Mutations in a minibinder designed against a probable nicotinate-nucleotide adenylyltransferase

The target was a probable nicotinate-nucleotide adenylyltransferase from Pseudomonadota.

Target sequence: MEIIDKFPLTGIYGGTFDPIHYGHLRIAEELLDHAGLKRILFIPSGAPRLRVAPAASRGHRSAMVRLAIQDNTRFSLDEREVNRPGISTTIQSLREFRCELGDHAALCFILGVDAFVKIDHWVEWQELFALCHIILVARPGYVPIGKNKTLSAEIQKELVSRSVAYASDLGSQSNGFIYTARTSLLEISASHIRSLIKNNKSIRYLLPENVVDYIQNNRLYTGNL

Starting binder sequence: LSPAQRRVRRAIRKIRSREQLEQAFDMISDVLEAELGLGKDADPSDIAFLKRELAKVEARLRQ

Folding the sequences together gives this model.
Amino acid sequence: MEIIDKFPLTGIYGGTFDPIHYGHLRIAEELLDHAGLKRILFIPSGAPRLRVAPAASRGHRSAMVRLAIQDNTRFSLDEREVNRPGISTTIQSLREFRCELGDHAALCFILGVDAFVKIDHWVEWQELFALCHIILVARPGYVPIGKNKTLSAEIQKELVSRSVAYASDLGSQSNGFIYTARTSLLEISASHIRSLIKNNKSIRYLLPENVVDYIQNNRLYTGNL
Amino acid sequence: LSPAQRRVRRAIRKIRSREQLEQAFDMISDVLEAELGLGKDADPSDIAFLKRELAKVEARLRQ
């Protein structure tokens, strides 16, 4: 007799968040409504492994995420990566989440298409599918994932074997699917915000006012060390 | 049927709205392009199946 016929969905939204902005927040909100996620955990990254260090410290980036999400009861901040000594990997964090949440939760790792096309450079990247689903989100103007000619053969094999059409498919098992979400994508990026600040331009209406105030009060992204 | 073919058939059987028709089209298109990108490692039976199903979904979208 079947006792469980679907798995509750928890979103894991990793990112540098340098800073967090309405582009991130709208994607997360739409995934709650459209993909049926129960909640979303925001995971600001700690020490970078493969790229240029973030402009703001891990403490500042975590504080800005906390301010941005404080009024949404379905969002929460998880600081495990920013509090981890040394370099942090996504696989390590997902193993911890799986252990804490058990076998009957569907973990949905939320990832932009631009990061996904390089996912084969991540530590133990194929093992991620044993721990979670991946929800792909596209930025405005980005080529749909199936037409991206730069994908490695290994990533192409995962797309063939794991793609599902509907968010409702994610609840049928705890891990292993790839779902591409169609969200309203705001044309907002952290790098554009940082450039505006460097050039003494306003960042109002690109991110929450309490985050704007935090950036100003701490003189973040001004180009001064 | 291959596992990819079974997932595609299931997706098509679940279509109840134009939104789901568009989502099925996008998923089949992504899977087809990924299979084609495998070159010599591609499964010709999957390619033929995906092309046929994609054409059917595309025709429904035009209605």

All structures and effects on binding described here were computed, and none was observed in an experiment.

The first candidate carried three mutations in the binder's second helix: glutamine 20 to isoleucine, serine 29 to glutamate and aspartate 30 to tyrosine. It ranked far lower than the starting design, which remained the current lead. Gln20 had rested against target Tyr166, Ser29 had no stable partner, and Asp30 had lain along target Ile145 and Gly146, hydrogen bonding to the Gly146 backbone. The candidate could not be placed reliably on the target. A bulky ring may fit poorly where a short carboxylate had met that loop, but the three effects could not be separated.

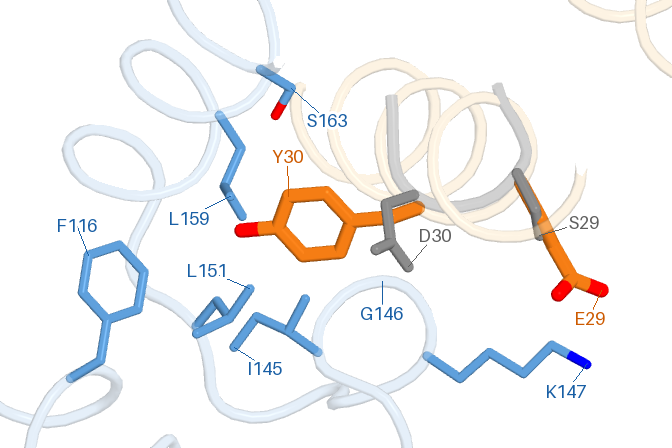
Aspartate 30 to tyrosine and serine 29 to glutamate, overlaid on the earlier pose near target Ile145, Gly146 and Lys147, with old side chains in gray, new ones in orange and target residues in blue. These views use one predicted model apiece and draw its polar contacts as dashes; the text follows the consensus of the predictions, so the two can differ.

The next candidate combined arginine 7 to lysine and alanine 11 to serine, in the first helix, with glutamate 35 to leucine in the second. It was far less likely to bind, by the model, and gave no dependable pose. Binder Arg7 had hydrogen bonded to the backbone of target Val160, Ser161 and Ser163. Ala11 had touched target Tyr166 and bonded to it through its own backbone, while Glu35 had only grazed Val160. Lysine keeps the charge of arginine but lacks its broad, multi-donor guanidinium group, a plausible though untested cause of the loss.

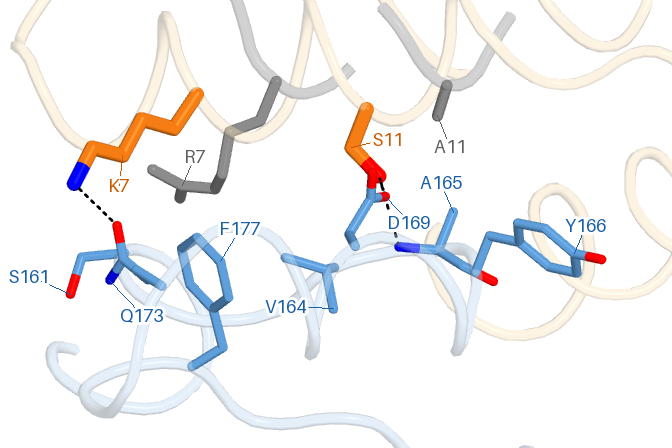
Arginine 7 to lysine and alanine 11 to serine, with target Ser161, Val164, Ala165 and Tyr166.

When alanine 4 to glutamate was tried alone in the first helix, predicted affinity decreased sharply. Ala4 had sat at the edge of target Val160. The binder now adopted a different pose, with Glu4 against target Leu50 and Arg51. A charge beside the nonpolar valine may have disfavored the original arrangement.

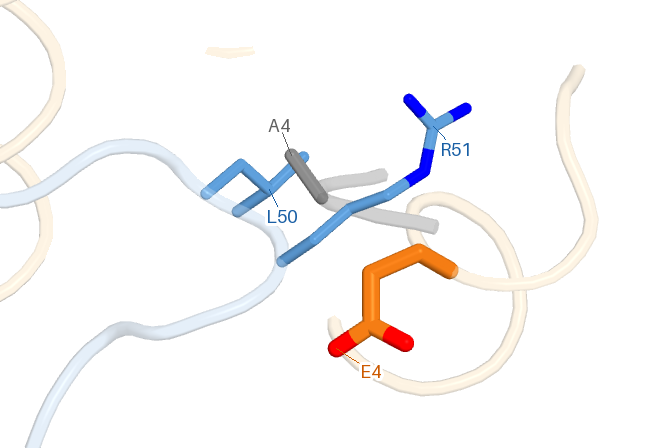
Alanine 4 to glutamate beside target Leu50 and Arg51, with the earlier binder overlaid on the candidate's pose.

With glutamate 35 to aspartate, the modelled interface deteriorated severely, and no trustworthy pose emerged. The faint contact between binder Glu35 and target Val160 did not explain so large an effect. Aspartate holds its charge nearer the backbone and is less favorable in helices, either of which could have contributed.

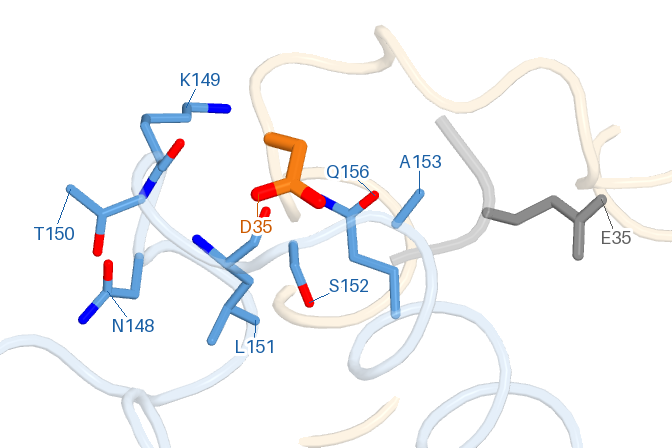
Glutamate 35 to aspartate, overlaid on the earlier pose near target Ser152, Ala153 and Gln156.

The same shortening earlier in the second helix, glutamate 22 to aspartate, left the rank essentially unchanged, and the starting design was kept. Binder Glu22 had formed a salt bridge with target Arg182, whereas Asp22 made no lasting contact. That bridge therefore appeared dispensable, perhaps because binder Asp26 paired with the same arginine.

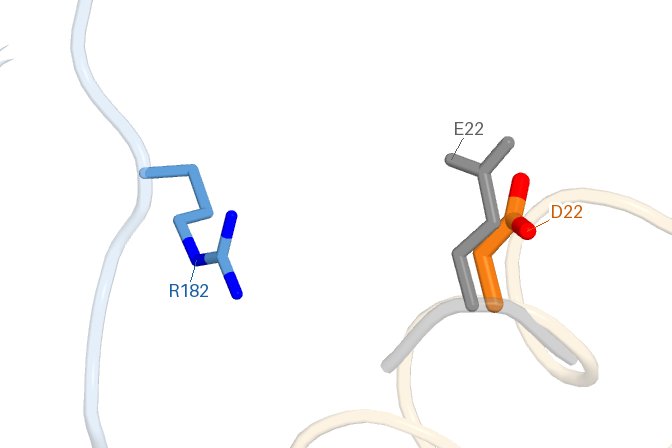
Glutamate 22 to aspartate, with target Arg182.

Aspartate 26 to tyrosine, one helical turn along, increased predicted affinity, and this candidate became the current lead. The salt bridge from Asp26 to target Arg182 gave way to a ring lying against both Arg182 and target Tyr142. Elsewhere on the binder, Asp30 took up a salt bridge with Arg182, Ser29 reached Tyr142 and Glu33 met target Pro144. The gain probably came from covering more surface while the arginine still had an acidic partner.

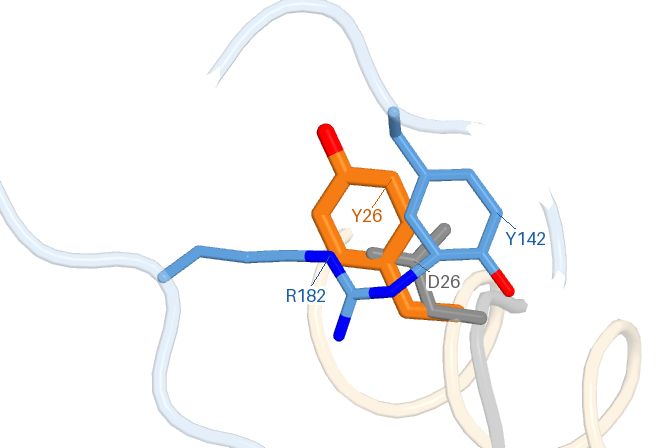
Aspartate 26 to tyrosine, with target Tyr142 and Arg182.

On that background, alanine 4 to valine improved the modelled interface and was carried forward. Where alanine had scarcely reached target Val160, the branched side chain settled against it, although binder Ser29 lost its contact with Tyr142 and Glu35 drew away from Val160. Taken with the glutamate result, this suggested that position 4 suited a modest hydrophobic group.

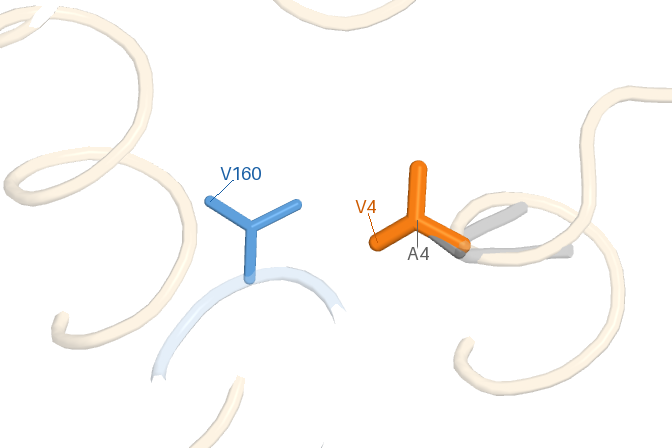
Alanine 4 to valine, with target Val160.

A candidate with glycine 37 to alanine, in the second helix, ranked level with the current lead and was not retained. The added methyl group firmed up a marginal contact with target Gln156, and binder Glu35 returned to Val160. However, the backbone of binder Leu38 lost a hydrogen bond to Gln156, so the changes may have offset one another.

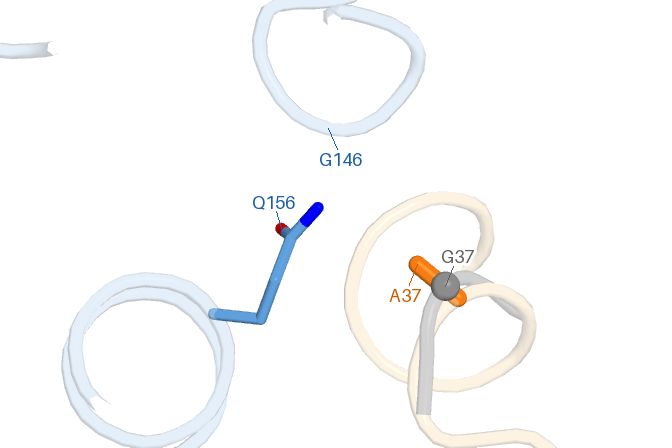
Glycine 37 to alanine, with target Gly146 and Gln156.

Methionine 27 to phenylalanine made no appreciable difference to predicted affinity, and the current lead stood. Both side chains lay from the second helix across the target loop formed by Ser163, Val164 and Ala165. This surface seemed to accept a flexible or an aromatic hydrophobic group equally well.

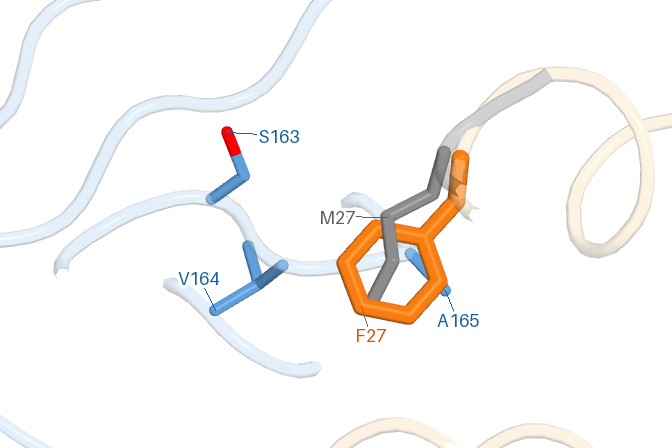
Methionine 27 to phenylalanine, with target Ser163, Val164 and Ala165.

Tyrosine 26 to leucine, methionine 27 to phenylalanine and glutamate 35 to leucine were then introduced together. The candidate was more likely to bind, by the model, and became the current lead with all three. Tyr26 had by then been contacting only target Arg182, whereas Leu26 reached Tyr142 as well. Phe27 covered the same loop as the methionine, and Leu35 made full contact with target Val160, which the glutamate had merely brushed. Binder Glu22 gained a hydrogen bond and close contact with Tyr142, while hydrogen bonds from Gln23 to target Tyr179 and from the Leu38 backbone to Gln156 disappeared.

Since Phe27 had been neutral alone, the leucines were the likelier contributors, though neither was tested singly. Leu35 had also been in the poorly ranked candidate with Lys7 and Ser11, which cast further suspicion on those first-helix mutations.

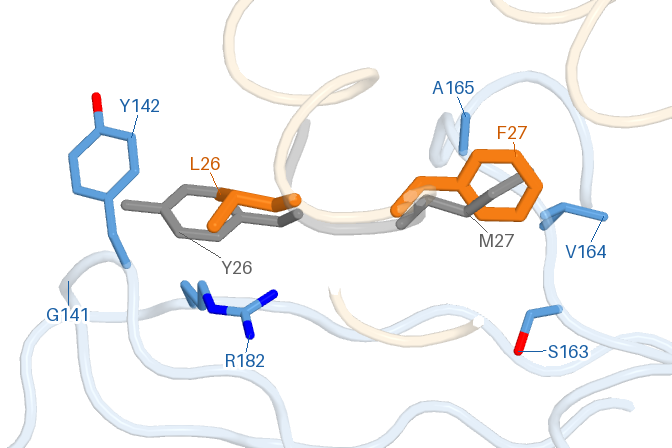
Methionine 27 to phenylalanine and tyrosine 26 to leucine, with target Tyr142, Ser163, Val164, Ala165 and Arg182.

A candidate bearing glutamate 33 to arginine, alanine 34 to serine and leucine 35 to phenylalanine ranked lower than the current lead. Arg33 kept the contact with target Pro144 but lost that with Lys147, whose positive charge it might repel. Ser34 only skimmed target Gln156 and Leu159, against which the alanine had fitted closely. Phe35 still met Val160, but binder Val4 and Val31 no longer did. The larger ring may have crowded them away, although no single mutation could be held responsible.

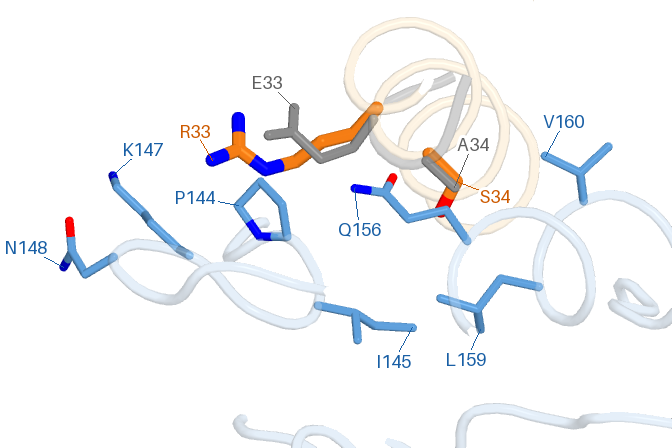
Glutamate 33 to arginine and alanine 34 to serine, with target Pro144, Lys147, Gln156, Leu159 and Val160.

After leucine 26 to phenylalanine, the candidate was about as likely to bind, by the model, and leucine was kept. The ring preserved the contacts with target Tyr142 and Arg182 and extended to Gly141. The backbone of binder Leu38 regained its hydrogen bond to Gln156, while Glu22 ceased to lie against Tyr142. Hydrophobic bulk at position 26 thus appeared to matter more than its exact shape.

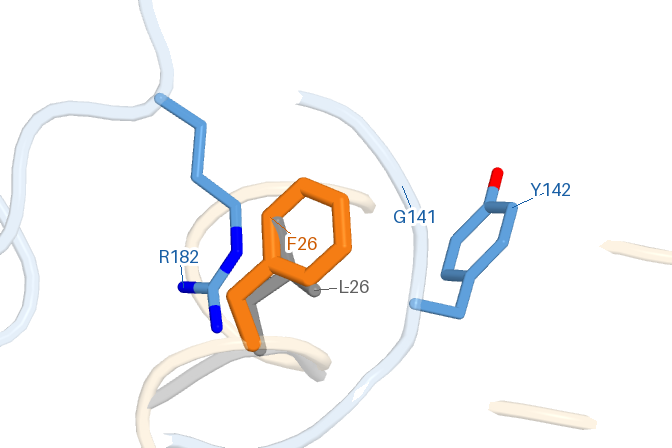
Leucine 26 to phenylalanine, with target Gly141, Tyr142 and Arg182.

Alanine 11 to tryptophan, alanine 24 to phenylalanine and aspartate 30 to glutamine together decreased predicted affinity. Trp11 spread over target Val164, Ala165, Tyr166 and Asp169 and hydrogen bonded to Asp169, but the alanine's backbone bond to Tyr166 was gone. Phe24 leaned on Tyr166, which Ala24 had hardly reached. Gln30 retained the contact and backbone hydrogen bond that Asp30 now made with target Ile145, and also touched Leu159, but lacked the salt bridge to Arg182.

Binder Glu22 traded its hydrogen bond to Tyr142 for that salt bridge, and Gln23 bonded to the backbone of target Ala165. Meanwhile Val4 left Val160, and Arg7 lost its bond to the Ser161 backbone. The added bulk may have shifted the first helix, at a cost that the new contacts did not repay.

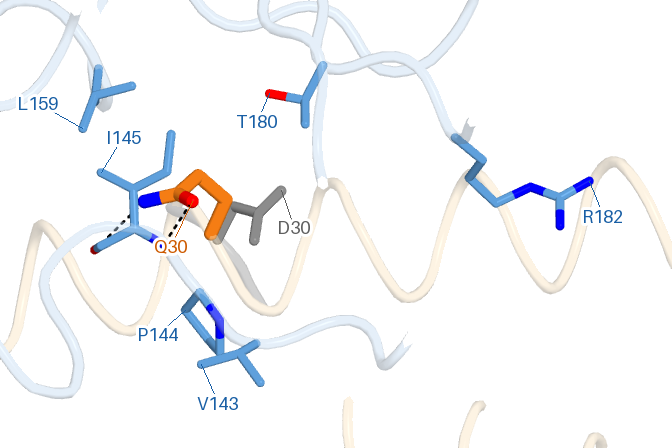
Aspartate 30 to glutamine, with target Pro144, Ile145, Leu159 and Arg182.

The modelled interface was neither better nor worse with glycine 37 to serine, which was set aside. Like alanine before it, serine made fuller contact with target Gln156. Neither small side chain brought a benefit, suggesting that this contact counted for little.

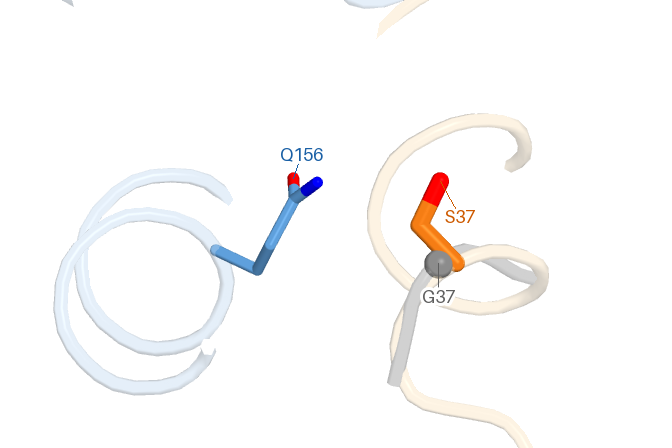
Glycine 37 to serine, with target Gln156.

A candidate with aspartate 30 to valine, leucine 35 to aspartate and glycine 37 to threonine ranked far lower than the current lead. Val30 still touched target Ile145 but could form neither the hydrogen bond to its backbone nor the salt bridge to Arg182. Asp35 placed a charge against Val160, and Thr37 met Gln156. Binder Val4 parted from Val160, Glu22 moved from Tyr142 to Arg182, and Gln23 gained contacts with target Ala165 and Tyr179. Asp35 was a likely contributor, given its earlier effect alone, but the polar interactions lost at position 30 may also have mattered.

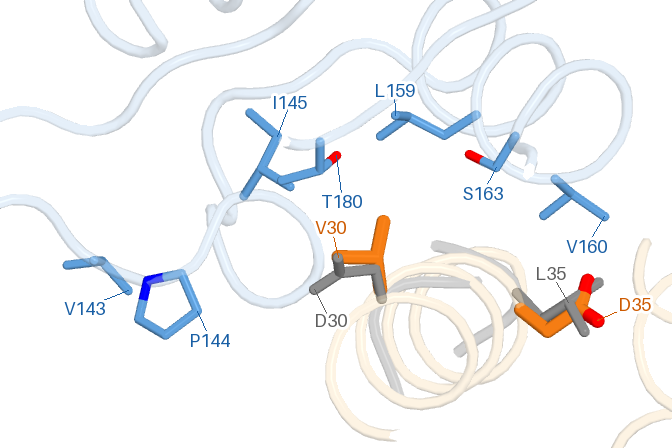
Aspartate 30 to valine and leucine 35 to aspartate, with target Ile145, Leu159 and Val160.

The best design overall therefore carried Val4, Leu26, Phe27 and Leu35. It ranked far higher than the starting design, and its interface was predicted with confidence.

Final binder sequence: LSPVQRRVRRAIRKIRSREQLEQAFLFISDVLEALLGLGKDADPSDIAFLKRELAKVEARLRQ

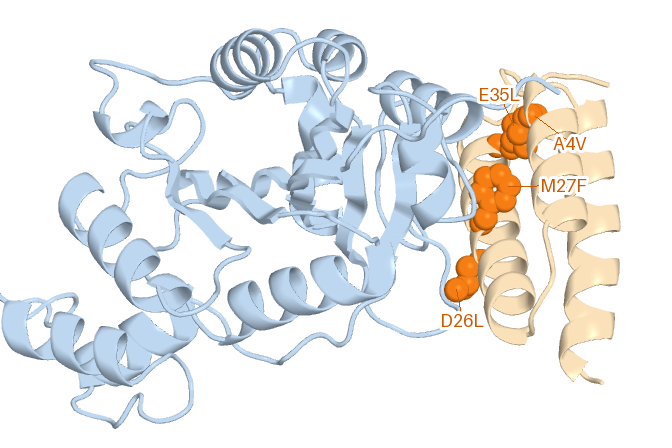
The whole final complex, with the target in pale blue, the binder in pale orange and side chains that differ from the start as orange spheres.

Overall, the predictions favored nonpolar cover of target Val160 by binder Val4, Val31 and Leu35, with Ala34 and Leu38 against the same target helix. They favored leucine or an aromatic residue at position 26, beside Phe25, to engage target Tyr142 and Arg182, and methionine or phenylalanine at position 27 over the loop from Ser163 to Ala165. Every lead kept Arg7 bonded to the target backbone, Asp30 at the Ile145 loop and Glu33 beside Lys147, while Ala11, Lys14, Gln20 and Gln23 met the region of Tyr166 and Asp169. Aspartate was tolerated at position 22, as were alanine and serine at position 37.

The clearest choices to avoid, by the model, were glutamate at position 4 and aspartate at position 35, both near Val160. Replacing Arg7 or Asp30, adding large rings at positions 11, 24 or 35, and introducing Arg33 or Ser34 also accompanied lower predicted affinity, but only in combination with other mutations, so those cautions were less certain.